Redesigning a nanobody against a Mesorhizobium soli aminotransferase

The target is a protein from Mesorhizobium soli that contains the large domain of the class I/class II aminotransferases. The site of interest is made mostly of loops, with neighbouring strands and helices supplying the rest. All structures and binding changes described here come from computation, and none from experiment.

Target sequence: MLGQRVATLALQQEKRAYIVARNRALLARNVERLSAWIEAHTPMFHWIAPQAGAMAFLRYNLPIPSEELSRRLRETQSVFVVAGSWFGLDGHLRLGIGGDPDHFAEALRRIELFLAQEFSERA

Starting nanobody: QVQLQESGGGLVQPGGSLRLSCAASGSIISRYNVGWYRQPPGKQREWVATILTQGMTGYADSVKGRFAISRDNAKNTVYLQMNDLKPEDTAVYYCNAHTSYGQSWGQGTQVTVSS

Backbone model:
Amino acid sequence: MLGQRVATLALQQEKRAYIVARNRALLARNVERLSAWIEAHTPMFHWIAPQAGAMAFLRYNLPIPSEELSRRLRETQSVFVVAGSWFGLDGHLRLGIGGDPDHFAEALRRIELFLAQEFSERA
Amino acid sequence: QVQLQESGGGLVQPGGSLRLSCAASGSIISRYNVGWYRQPPGKQREWVATILTQGMTGYADSVKGRFAISRDNAKNTVYLQMNDLKPEDTAVYYCNAHTSYGQSWGQGTQVTVSS
Repeated sequence: MLGQRVATLALQQEKRAYIVARNRALLARNVERLSAWIEAHTPMFHWIAPQAGAMAFLRYNLPIPSEELSRRLRETQSVFVVAGSWFGLDGHLRLGIGGDPDHFAEALRRIELFLAQEFSERA
Repeated sequence: QVQLQESGGGLVQPGGSLRLSCAASGSIISRYNVGWYRQPPGKQREWVATILTQGMTGYADSVKGRFAISRDNAKNTVYLQMNDLKPEDTAVYYCNAHTSYGQSWGQGTQVTVSS
């Protein structure tokens, strides 16, 4: 009885450890991709690499409040980011980076298309 | 600590023009991203236009092509030139100076567009 319960808990811990390790690998791929993307768009975007969790906080240098930027990204490109105004930091966005790397790469491509459409003709 | 004072509001007929001023004191306005916001009667405050410290500008869709934001560093003032005014532009207009650390708001100036 007790040994059977201990074996069951150990198997659950192994499954959790595997899931955690896989999620960390997916996160690392997205962090690398986002880091390269930010560098390619300097000085328009800045970030401090995430310390924990599956969220990235970006500061942007665009003449648009974060709530309007978030709305336009959602409405024109179906990209969902959290406006910094929701957590008290206008001029920032929060991105989820813990998901599927192909979906994340697509989100970044759509953000790039949005920027080209909305801000490419500025002098 | 920057303080902001709006002026230049008033009553104007549709199709008319006004220039709003946001005069800054206590700090240099060019160190701030400055925005104009408005609150129409019975509605929430909405963004109108922004000028960044480096001079890049952006506009809400409803005012693009009709309004122009600018900055005069010698006068420590940001302007909103409003042309082809429409009744839906009726609102209290506020300016806002924003940094990564915080923000300051002016007291507002009333713009009324009425036939």

Residues are numbered sequentially along each chain, without an antibody scheme. At the outset, the binder's CDR2 lies against a target loop: Leu52 rests on target Asn61, Leu62 and Pro63, while Thr50 and Met56 also meet that proline. Framework Trp47 covers target Ile64, Pro65 and Glu68. Target Arg72 forms a hydrogen bond with the backbone of binder Tyr59 and a salt bridge with binder Asp61, which also lies near the like charge of target Glu68. In CDR3, His98 touches target Asp90. Each round modifies the running best, initially this design.

Round 1 makes the CDR2 substitutions L52H and Q54E, and the predicted effect is negative. His52 hydrogen-bonds to target Asn61 but gives up the leucine's contact with Leu62 and Pro63. Glu54, like the glutamine before it, only grazes Asn61. The new bond may not repay the lost packing.

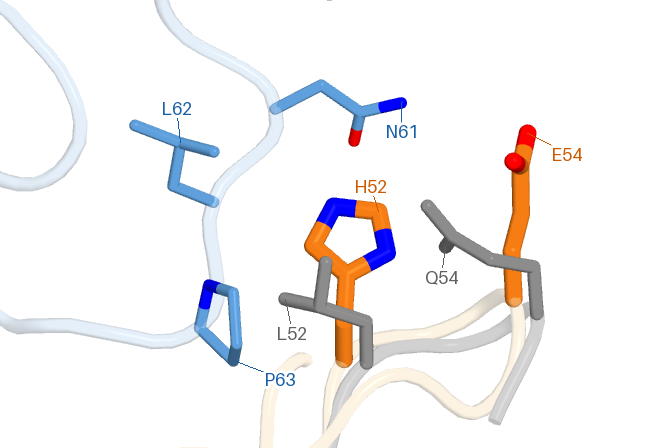
L52H and Q54E beside target Asn61, Leu62 and Pro63, with old side chains in gray, new ones in orange and target residues in blue. The close-ups each come from a single predicted structure, whose polar contacts are dashed; some don't hold up in repeat predictions, and the text doesn't count them.

Round 2 combines Q54I, M56I, T57Y and Y59M in CDR2, and ranks far lower. The variant cannot be placed reliably on the target, so its contacts are unknown. A branched isoleucine may fit target Pro63 less well than the flexible Met56, but any of the substitutions could be responsible.

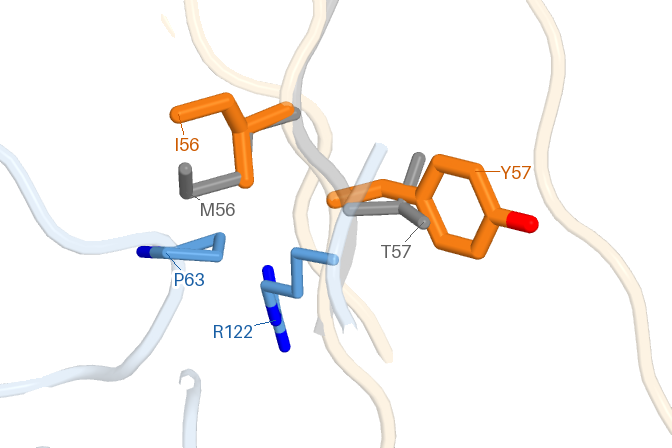
M56I and T57Y, overlaid on the earlier pose, near target Pro63 and Arg122.

In round 3, T57M and G58D bring a large predicted loss. Both original CDR2 residues lie at the fringe of target Pro63, and the variant has no dependable pose. Light contact evidently does not guarantee that a position is free to change.

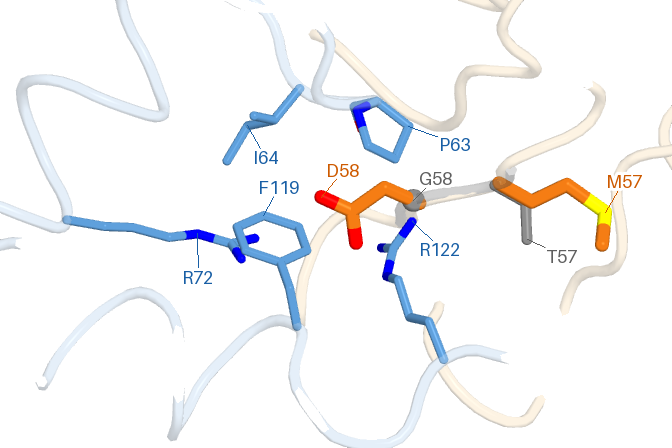
G58D and T57M in the earlier pose, with target Pro63, Ile64, Arg72 and Phe119.

Round 4 introduces T50V, T57Q and G58K in CDR2 and S100T in CDR3. The predicted effect is strongly negative, and no clear binding arrangement emerges. Valine keeps the shape of Thr50 but removes its hydroxyl beside target Pro63, and Lys58 could bring a positive charge near target Arg72. Either might contribute, while Ser100 has no stable contact to lose.

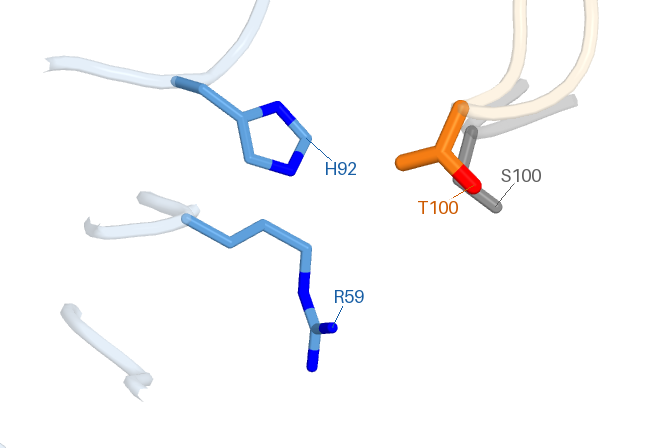
S100T superimposed on the earlier pose, near target Arg59 and His92.

With T50F, L52Y, M56F and G58N, round 5 ranks far lower. The binder side chains gathered around target Pro63 all become aromatic. Such rings often stack well on proline, but together they may crowd this loop. Without a trustworthy pose, that remains an inference.

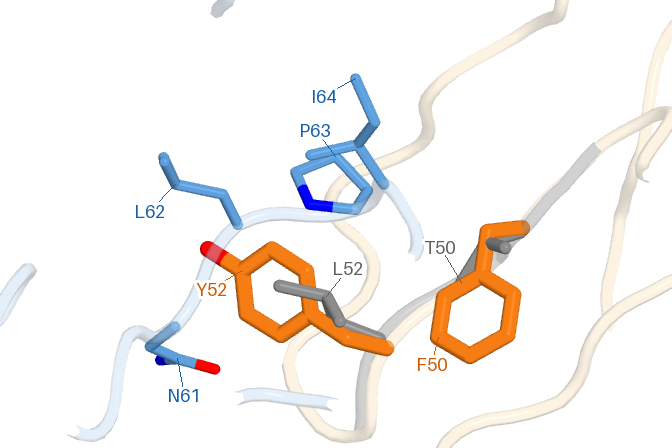
L52Y and T50F laid onto the earlier pose, along target Asn61 to Ile64.

Round 6 tries L52V, T57E, G58Q and S100I, giving a predicted loss. Valine is shorter than Leu52 and may fail to span target Asn61 to Pro63, although the variant's placement is too uncertain to tell.

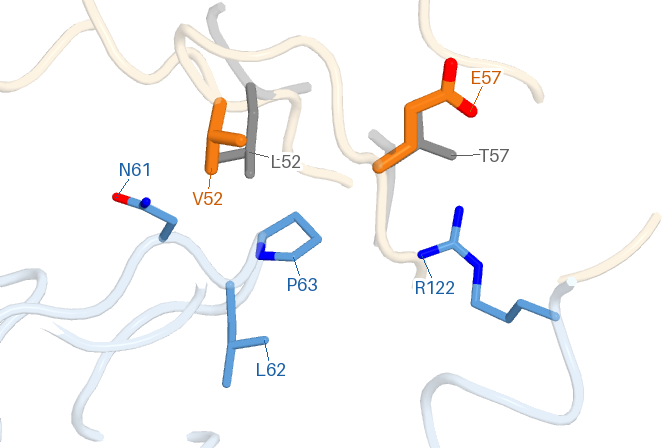
L52V and T57E with target Asn61, Leu62, Pro63 and Arg122.

Round 7 pairs L52I with S100G and ranks about the same. Ile52 preserves the leucine's contacts with target Asn61, Leu62 and Pro63, as suits a hydrophobic side chain of equal size. Gly100 merely brushes target Leu89, Asp90 and His92. The starting design remains the running best.

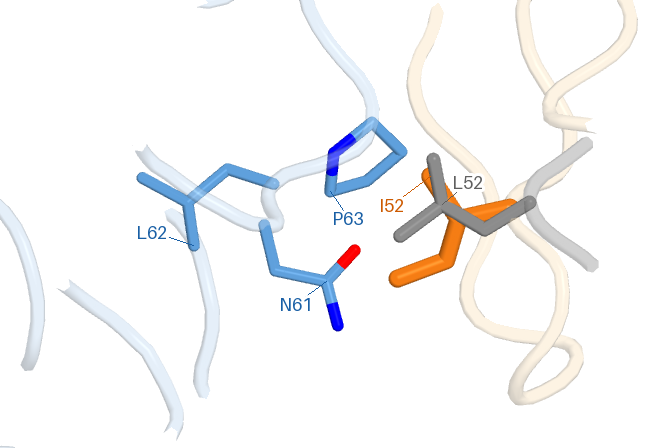
L52I against target Asn61, Leu62 and Pro63.

Round 8 makes I28S in CDR1 and L52N in CDR2, for a large predicted gain. In place of the leucine's packing, Asn52 hydrogen-bonds to the backbone of target Asn61. Binder Asn33 and Thr53 gain hydrogen bonds to that same residue, and Met56 reaches target Met44, although His98 loses its contact with target Asp90.

A short amide is well suited to pairing with an exposed loop backbone, and here it seems to let its neighbours join a polar network. Position 28 makes no lasting contact before or after, so L52N is the likelier cause, though it is not tested alone. Both substitutions are carried forward in the new running best.

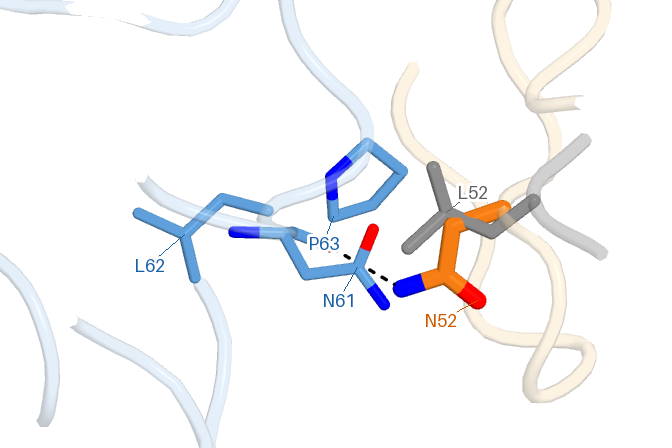
L52N beside target Asn61, Leu62 and Pro63.

Round 9 applies T50Y, N52Q, M56I and S100W to this design, and the result ranks far lower. Its contacts cannot be assigned with confidence. Glutamine's extra carbon might push the amide out of register with target Asn61. However, the variant also replaces Met56, which lies against target Met44, Pro63 and Phe119, and adds bulky rings at binder positions 50 and 100.

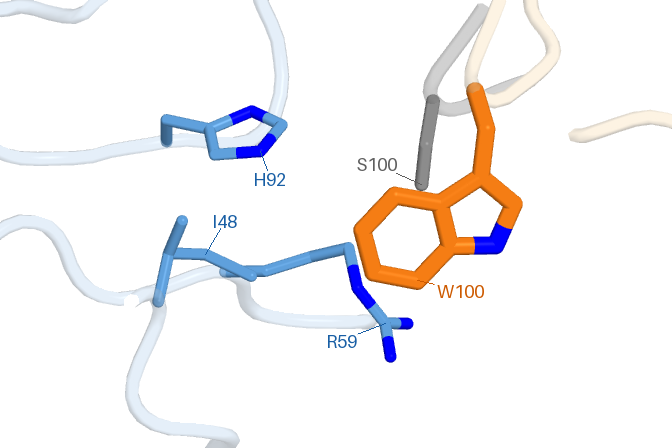
S100W placed in the earlier pose, with target Ile48, Arg59 and His92.

In round 10, the predicted effect of G58E and Y59R is negative. Glu58 gains packing against target Pro63, Arg72 and Phe119 and a salt bridge with Arg72, but sits close to the like charge of target Glu118. Binder position 59 loses its backbone hydrogen bond to Arg72, and Met56 leaves target Met44 as Asn52 meets Pro63. Repulsion and lost contacts may together outweigh the salt bridge.

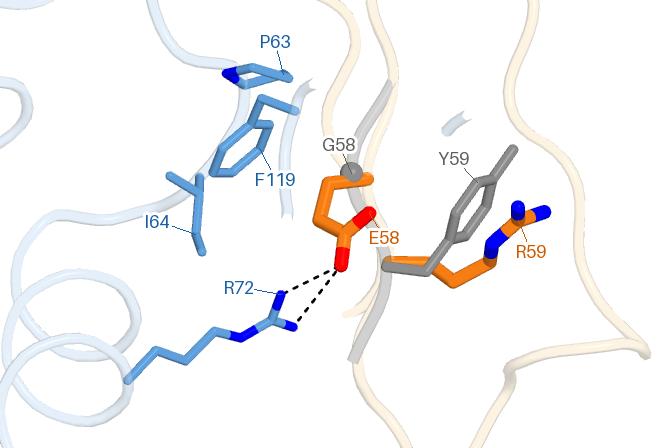
G58E and Y59R among target Pro63, Ile64, Arg72 and Phe119.

Round 11 joins Q54D in CDR2 to H98I, T99D and S100E in CDR3, and ranks higher. Ile98 restores contact with target Asp90, and Asn52 now also nestles against target Asn61 and Pro63. Glu100 lightly touches target Arg59, Leu89 and His92, where its negative charge may complement the arginine. Asp54 stays peripheral and Asp99 has no steady partner. Closer packing is a plausible explanation, but no single substitution can take the credit. All four enter the running best.

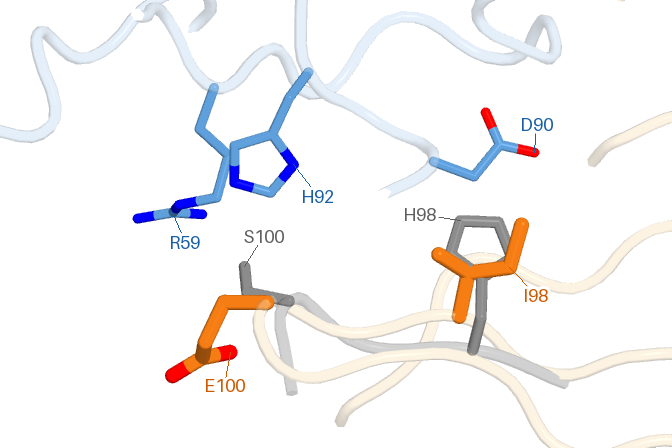
S100E and H98I with target Arg59, Asp90 and His92.

Round 12, with T57P and E100V, leaves predicted binding essentially unchanged. Val100 packs against target Arg59, Pro57 remains at the edge of target Pro63, and Met56 loses contact with target Phe119. A negative charge at binder position 100 therefore appears dispensable. Neither substitution is kept.

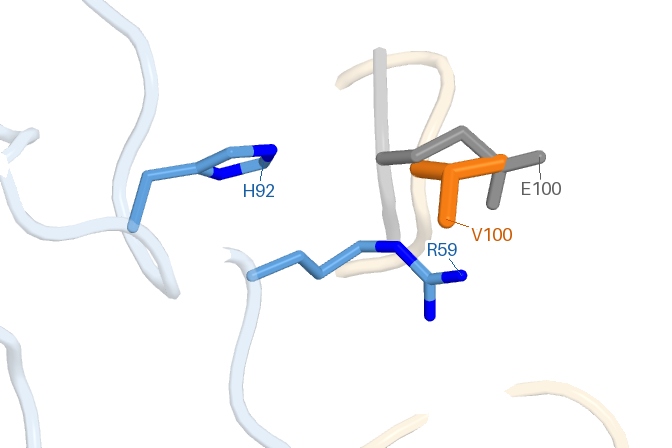
E100V near target Arg59 and His92.

Round 13 tests T50S and N52H, producing a large predicted loss. Ser50 still meets target Pro63, and His52 keeps the backbone hydrogen bond to target Asn61 while bonding further to that residue. Yet position 52 no longer packs against Pro63, and binder Thr53 loses its bond to Asn61. The larger ring may disturb the surrounding network. As in round 1, a hydrogen bond from this position is not sufficient by itself.

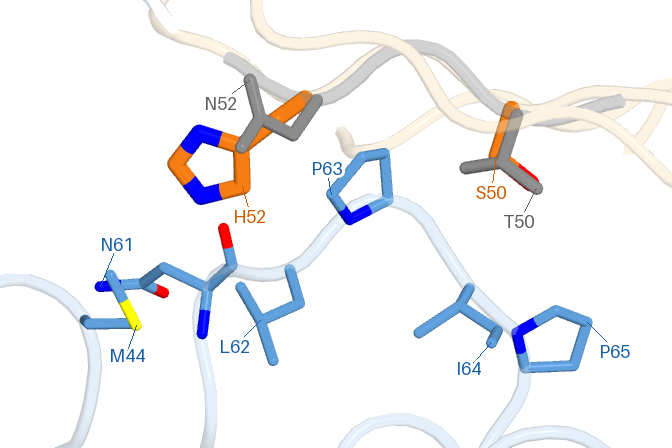
N52H and T50S with target Met44 and the loop from Asn61 to Pro65.

For G58L and Y59D in round 14, the predicted effect is neutral. Leu58 finds nonpolar contacts with target Pro63, Ile64 and Phe119, while Asp59 loses the backbone hydrogen bond to target Arg72. The changes may cancel, and the running best stands.

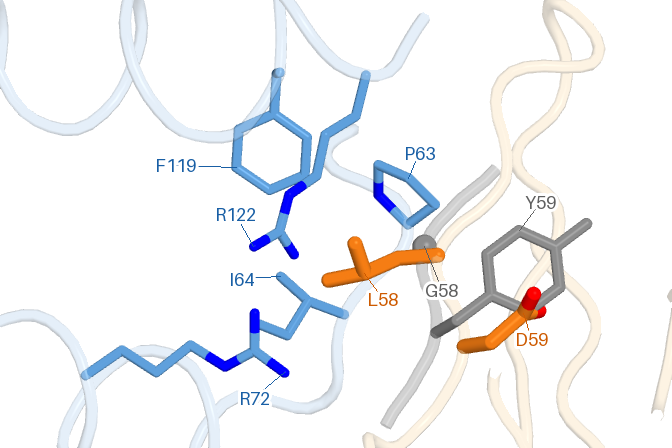
G58L and Y59D near target Pro63, Ile64, Arg72 and Phe119.

Round 15 introduces N52K and T57I and ranks far lower, with no convincing pose. A long, charged lysine is unlikely to reproduce the compact fit of Asn52 against target Asn61 and Pro63, although Ile57 may share the blame.

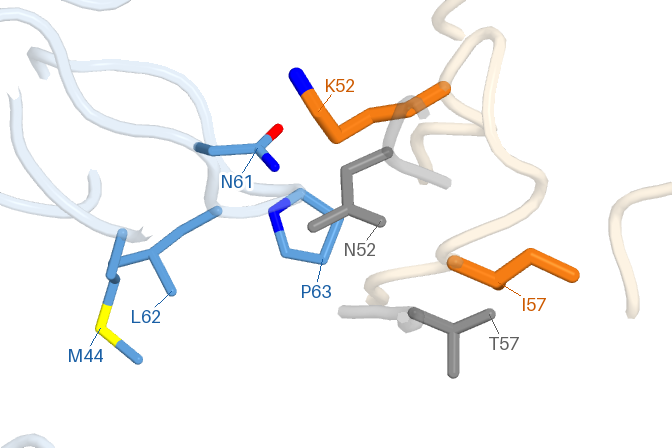
N52K and T57I with target Met44, Asn61, Leu62 and Pro63.

Round 16 combines T57D and Y59W in CDR2 with G102Y and Q103Y in CDR3, and a large predicted loss follows. Trp59 retains the backbone bond to target Arg72, Tyr103 gains contact with target Asp90, and Tyr102 finds no stable partner. Asp57 skims target Pro63 and Arg122, while Asn52 loses its packing against Pro63. These modest shifts do not explain the size of the loss.

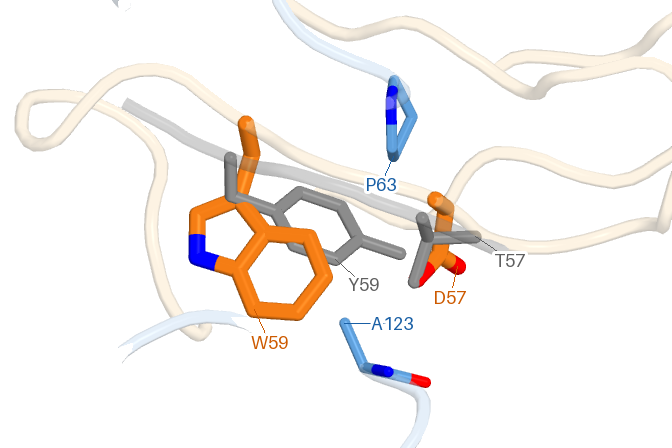
Y59W and T57D with target Pro63 and Ala123.

The best design overall comes from round 11 and carries I28S, L52N, Q54D, H98I, T99D and S100E. It ranks far higher than the start in predicted binding, and its interface is modelled with moderate confidence.

Final nanobody: QVQLQESGGGLVQPGGSLRLSCAASGSSISRYNVGWYRQPPGKQREWVATINTDGMTGYADSVKGRFAISRDNAKNTVYLQMNDLKPEDTAVYYCNAIDEYGQSWGQGTQVTVSS

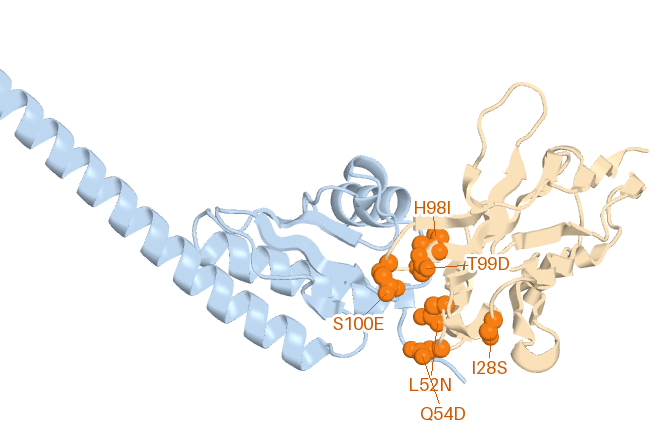
The final complex, with the target in pale blue, the binder in pale orange and side chains that differ from the start as orange spheres.

The predictions favor a binder that meets the target loop from Asn61 to Pro65 with polar groups at one end and packing along the rest. At binder position 52 they prefer a compact asparagine that bonds to the backbone of target Asn61, supported by binder Asn33 and Thr53. Binder Thr50 and Met56 flank target Pro63, with the methionine extending to Phe119, and the framework aromatics Tyr37 and Trp47 cover target Pro65. Beyond the loop, binder Asp61 and the Tyr59 backbone hold target Arg72, and Ile98 rests against target Asp90.

Binder position 100 appears to accept several small or medium side chains, and position 58 can accommodate leucine. The predictions argue against rings or longer polar side chains at position 52, clustered aromatics around target Pro63, and giving up the backbone bond to target Arg72 without adequate compensation. Because the substitutions were tested in groups, these preferences are inferences, and they point toward preserving the whole network around target Asn61 before adding contacts elsewhere.